Q: The target is toluene monooxygenase from Actinomycetes.

Target sequence: MAMFPVQGIVEGDFVVVLVTPDDTDPMTAVAQAIAHHGIGTRVAAQDRPLKVRYQGRILDDDATIAGSGIAPMEVLEVVHA

Starting minibinder: SKEAYEILKKEFEEQKEVVKKSKHPEPYIKQLKKDFKTLVELLKNGFSLDVTLEIFEKVFKTVLERIKQE

Backbone model:
Amino acid sequence: MAMFPVQGIVEGDFVVVLVTPDDTDPMTAVAQAIAHHGIGTRVAAQDRPLKVRYQGRILDDDATIAGSGIAPMEVLEVVHA
Amino acid sequence: SKEAYEILKKEFEEQKEVVKKSKHPEPYIKQLKKDFKTLVELLKNGFSLDVTLEIFEKVFKTVLERIKQE
């Protein structure tokens, strides 16, 4: 589903963002969509890859919103891992 | 539509006024402006006004929860 609305927050940030990825996009793309708003500004970039954490679990890079059972408007965390 | 846009814009202005009372309003206002633009894109791509307002209300609820944790 194109334009699937979820909320995102980078670990260490206080600002939540609205993003609308495709629900078949890989988590690498989802992480970048969220991080674009805060990494390099409010949160320092680190020399480690960005991962999506959902309900306390770090999702695989090739996982998707649709495959992970993530509902619209759920909050996804982006972490350096 | 133009009428849907004006209703969405009124909601954005109301959310902005509430956020202005927080300790650090500028980053929240800046992000709300970006979120508003995203919601306008949803309208342009066929999302209904009702769905778009529901999304905006959930965004606002999350912002308020974050402000309370400050």

All structures and binding outcomes here are computational estimates, not measurements.

Is the binder variant with L42S and N45W predicted to bind worse than the starting design?

A: Yes, far worse. On the binder's second helix, L42 rests against target M3 and T20, and N45 also meets M3. The variant has no reliable pose. Serine may remove useful hydrophobic packing, or tryptophan may crowd M3.

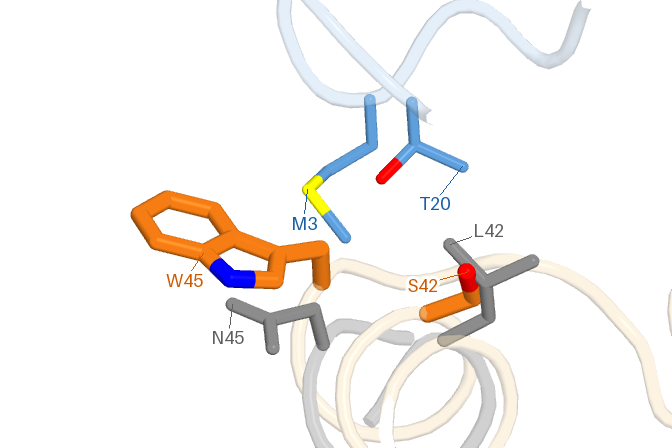
L42S and N45W beside target M3 and T20, with old side chains gray, new ones orange and target residues blue. In every panel, a dashed line is a polar contact in that particular model; the text counts only contacts that most of the models share.

Q: Do K34N and T38W make the binder stick better?

A: No, predicted binding is much worse. In helix 2, K34 grazes target H37 and T38 sits against target L18. No convincing complex emerges, so it is only an inference that tryptophan is too large here.

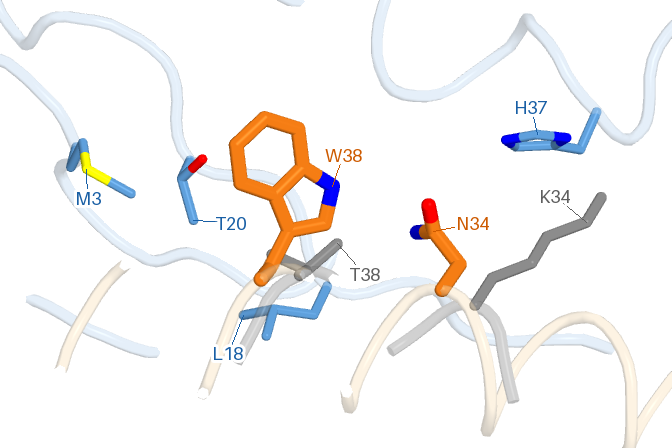
T38W and K34N with target M3, L18, T20 and H37.

Q: Tell me whether the variant with P27D and T38Y gains or loses affinity.

A: It loses a great deal of predicted affinity. D27, in helix 2, keeps proline's contact with target F14 and adds a salt bridge to target R42. Y38 still meets target L18, but binder D35 loses its packing there, and binder L42 leaves target T20. A large ring at 38 is again a suspect.

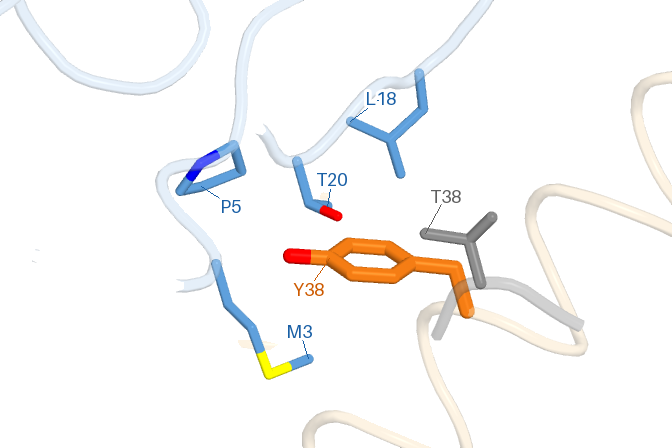
T38Y with target M3, P5, L18 and T20.

Q: Are P27E and E41N expected to enhance or reduce affinity?

A: They are expected to enhance it greatly, and this variant becomes the parent for further changes. E27 keeps target F14 and both packs against target R42 and forms a salt bridge with it, which plausibly suits glutamate's reach and charge. Binder position 41 only brushes target M3, before and after. Elsewhere, binder H24 gains target F14 and binder K34 hydrogen-bonds to target H37, though helix 3 gives up some packing.

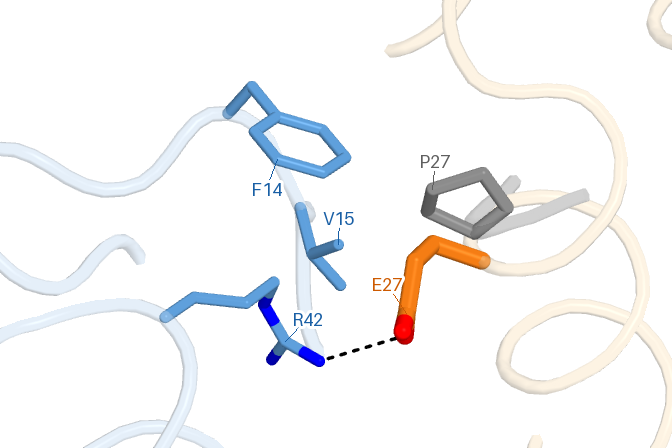
P27E with target F14, V15 and R42.

Q: Is the variant with E27V and T62Y worse at binding than the parent?

A: Yes, it is predicted to be far worse. V27 still touches target F14 and R42 but cannot form the salt bridge. In helix 3, Y62 lies against target Q7, V16 and V75 without threonine's hydrogen bond to Q7. Packing seems a poor substitute for one or both polar links.

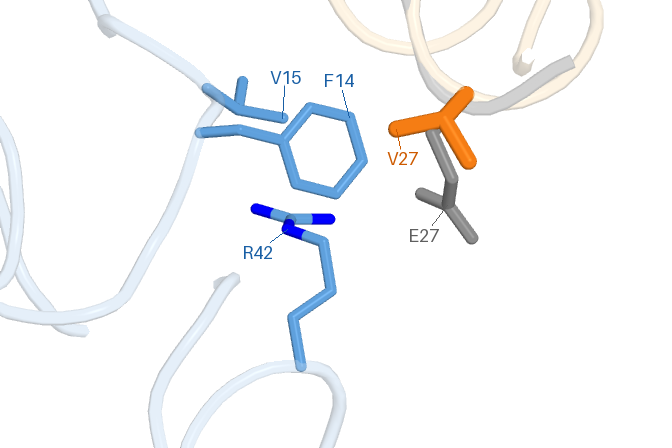
E27V with target F14, V15 and R42.

Q: Do V63Y and R66W improve the binder's hold?

A: No, modelled binding falls sharply. In helix 3, Y63 keeps valine's contact with target V16 and adds a hydrogen bond to its backbone. W66 packs against target I9, F14 and V16 but lacks arginine's hydrogen bonds to the backbone of D13 and F14, a loss that may outweigh the gain.

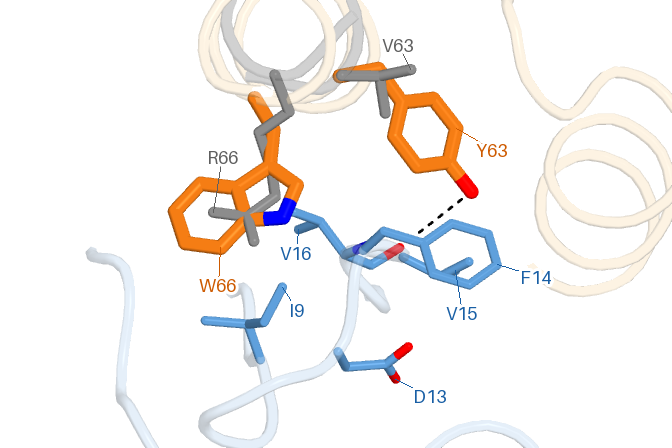
R66W and V63Y with target I9, D13, F14 and V16.

Q: Does the binder gain or lose affinity with H24Y and D35G?

A: It loses heavily in the prediction. Loop residue 24 contacts target F14 either way. D35 only skims target V16 and L18 in the parent, and G35 skims L18 alone. Packing against target V17, T20 and R42 drops away along helix 2, perhaps because glycine loosens that helix.

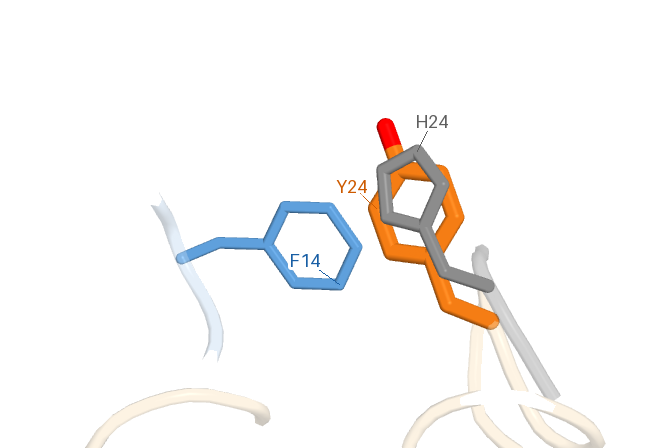
H24Y with target F14.

Q: Should H24N and D35N be affinity-enhancing or affinity-reducing?

A: They are expected to be enhancing, and both carry forward. N24 keeps the contact with target F14. N35 now packs against target L18 and hydrogen-bonds to the backbone of target V16 and L18. Unlike charged aspartate, an amide can donate as well as accept hydrogen bonds, which probably suits this exposed backbone, though N24 may also contribute.

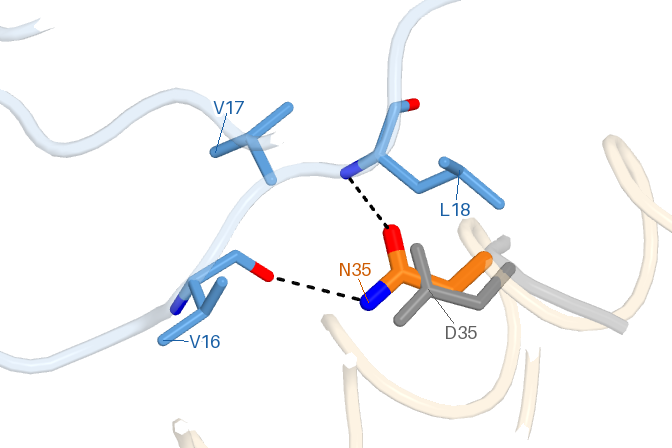
D35N with target V16, V17 and L18.

Q: Does the variant with Y28R and F56Q bind worse than the parent?

A: No, it is predicted to bind better and becomes the new parent. In helix 2, Y28 lies against target F14 and V15, while R28 keeps F14 and hydrogen-bonds to its backbone. Binder R66 gives up its own bond to F14. Position 56, in helix 3, has no lasting target contact either way, so R28 is the visible explanation, although its effect is not isolated.

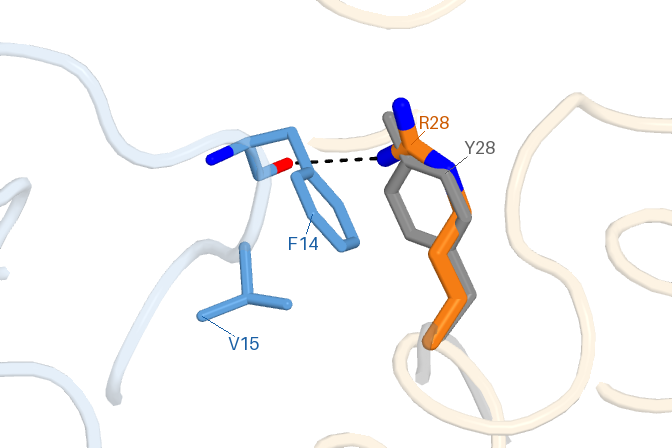
Y28R with target F14 and V15.

Q: Do N41K and V59F make the binder stick better?

A: No, computed binding is worse. K41 makes fuller contact with target M3, and F59, in helix 3, adds target V16 and V17 to valine's partners, Q7 and L18. But binder N35 loses its bonds to the target backbone, and binder L39 loses L18. The ring may be crowding out more useful interactions.

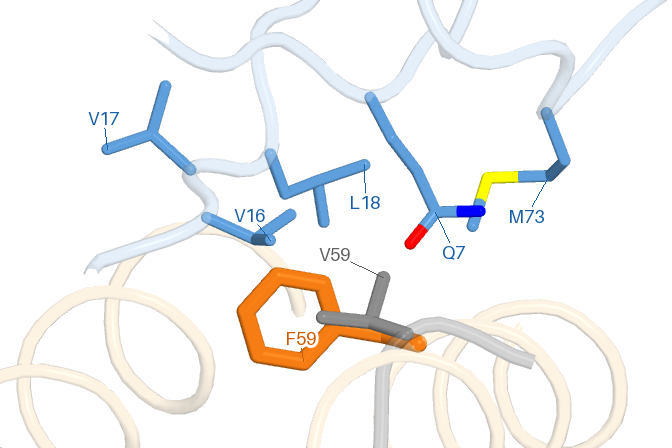
V59F with target Q7, V16, V17 and L18.

Q: Tell me whether affinity rises or falls with K34G and N45D.

A: Predicted affinity falls. G34 loses lysine's hydrogen bond and packing with target H37, while D45 still meets target M3. Losing H37 is a plausible cause, though glycine's flexibility or the new charge beside methionine could also matter.

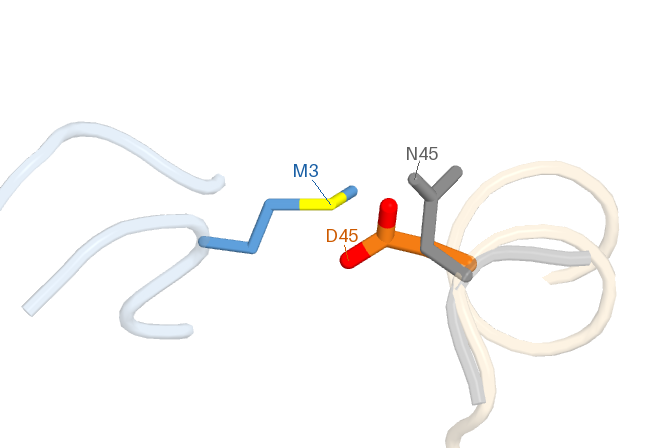
N45D with target M3.

Q: Are N24G and R28P expected to enhance or reduce affinity?

A: They are expected to reduce it greatly. G24 lets go of target F14, and P28 touches F14 without arginine's backbone hydrogen bond. Binder E27 also loses its salt bridge to target R42, and binder K34 loses target H37, suggesting that proline distorts helix 2.

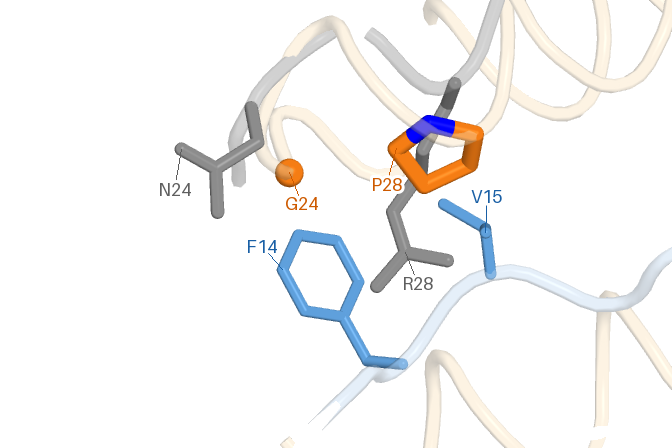
R28P and N24G with target F14 and V15.

Q: Is the variant with N35I and L42H a worse binder than the parent?

A: Yes, far worse by prediction. I35 still packs against target L18, but its side chain cannot make asparagine's hydrogen bonds to the target backbone. H42 keeps leucine's partners, target M3 and T20. The pose shifts, hinting that those bonds help hold the binder in register, although histidine may share the blame.

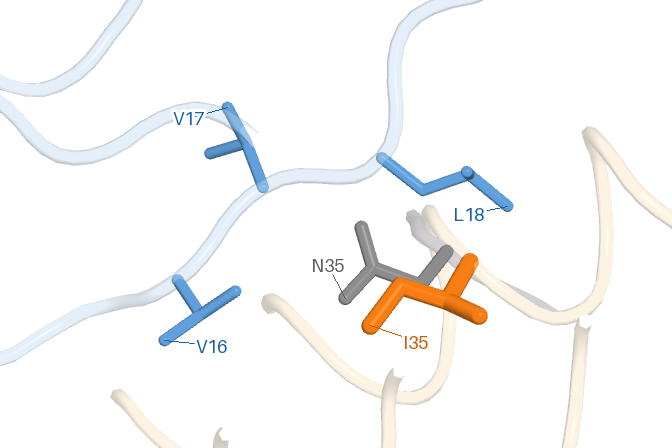
N35I with target V16, V17 and L18.

Q: Do K34Y and K58I tighten binding?

A: No, modelled binding is much weaker. In the parent, K34 bonds to target H37 and K58, in helix 3, lies against target M73. The variant cannot be placed with confidence, so there are no new contacts to explain the loss.

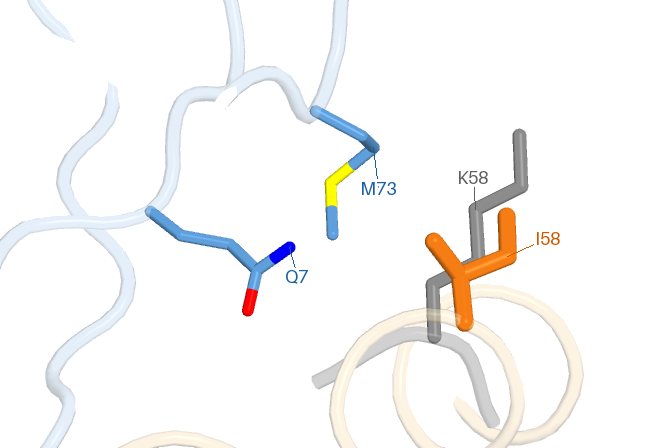
K58I with target Q7 and M73.

Q: Does the variant with K34G and L42D gain or lose affinity?

A: It suffers a large predicted loss and has no dependable pose. Glycine removes the side chain that reaches target H37, and aspartate puts a charge where leucine covers target M3 and T20. Burying that charge is probably costly.

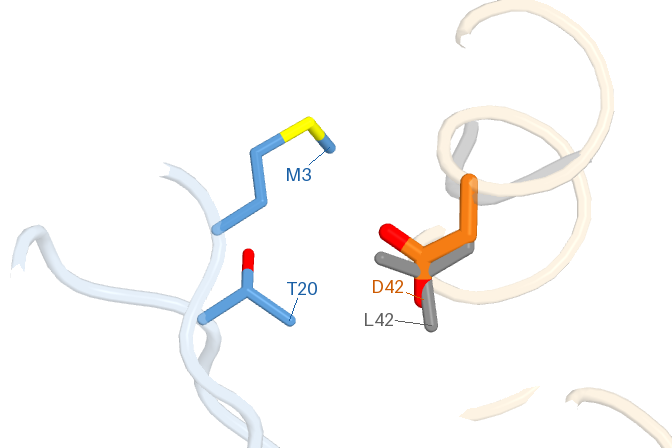
L42D laid onto the parent's pose, with target M3 and T20.

Q: Should N45K and R66E enhance or reduce affinity?

A: They are expected to reduce it severely. In the parent, N45 touches target M3, while R66 packs against target I9 and V16 and bonds to the backbone of target D13. The variant's placement is uncertain, but glutamate cannot donate that bond and may be repelled by D13. K45 could add to the damage.

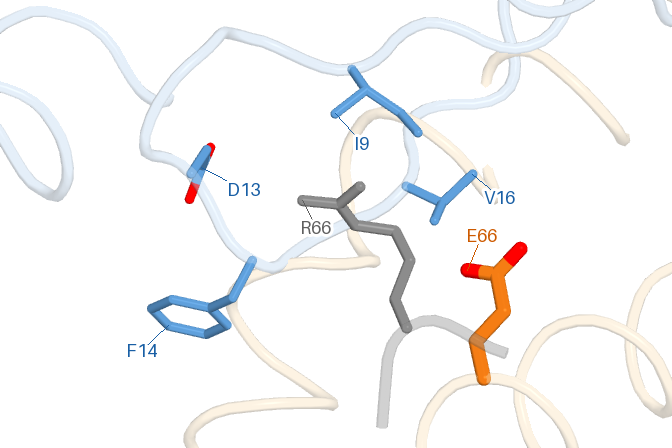
R66E laid onto the parent's pose, with target I9, D13, F14 and V16.

Q: Which design comes out best overall?

A: The one carrying H24N, P27E, Y28R, D35N, E41N and F56Q. It is predicted to bind far better than the start, with a confidently modelled interface.

Its sequence: SKEAYEILKKEFEEQKEVVKKSKNPEERIKQLKKNFKTLVNLLKNGFSLDVTLEIQEKVFKTVLERIKQE

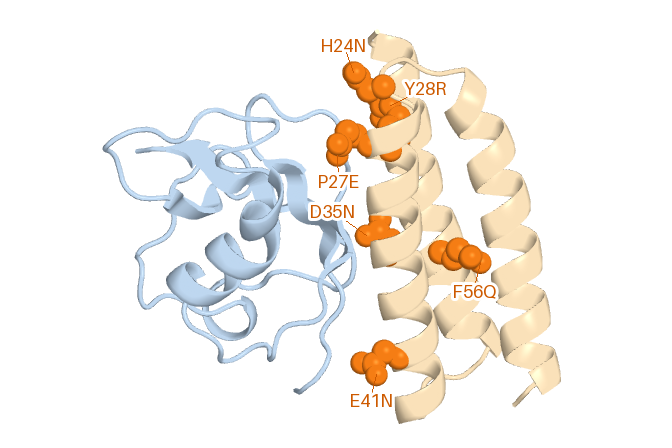
The final complex, with the target pale blue, the binder pale orange and side chains that differ from the start as orange spheres.

Q: What does this target want from a binder?

A: The predictions favor two helices covering a largely hydrophobic surface around target M3, F14, V16 and L18, secured by well-placed polar bonds. On the binder, they favor glutamate at 27 for target R42, lysine at 34 for target H37, and threonine at 62 for target Q7. The target's exposed backbone is a partner too, suiting an amide at binder position 35 and arginines at 28 and 66. Binder T38, L39, L42, I55, V59 and V63 supply packing with moderately sized side chains, and F47 helps cover target M3.

The predictions disfavor aromatic rings at binder positions 38, 59 and 62, polar replacements for L42, glycine or proline at the helix 2 sites tried, and giving up the polar bonds for extra packing. Because every variant pairs two changes, each preference at a single position remains an inference.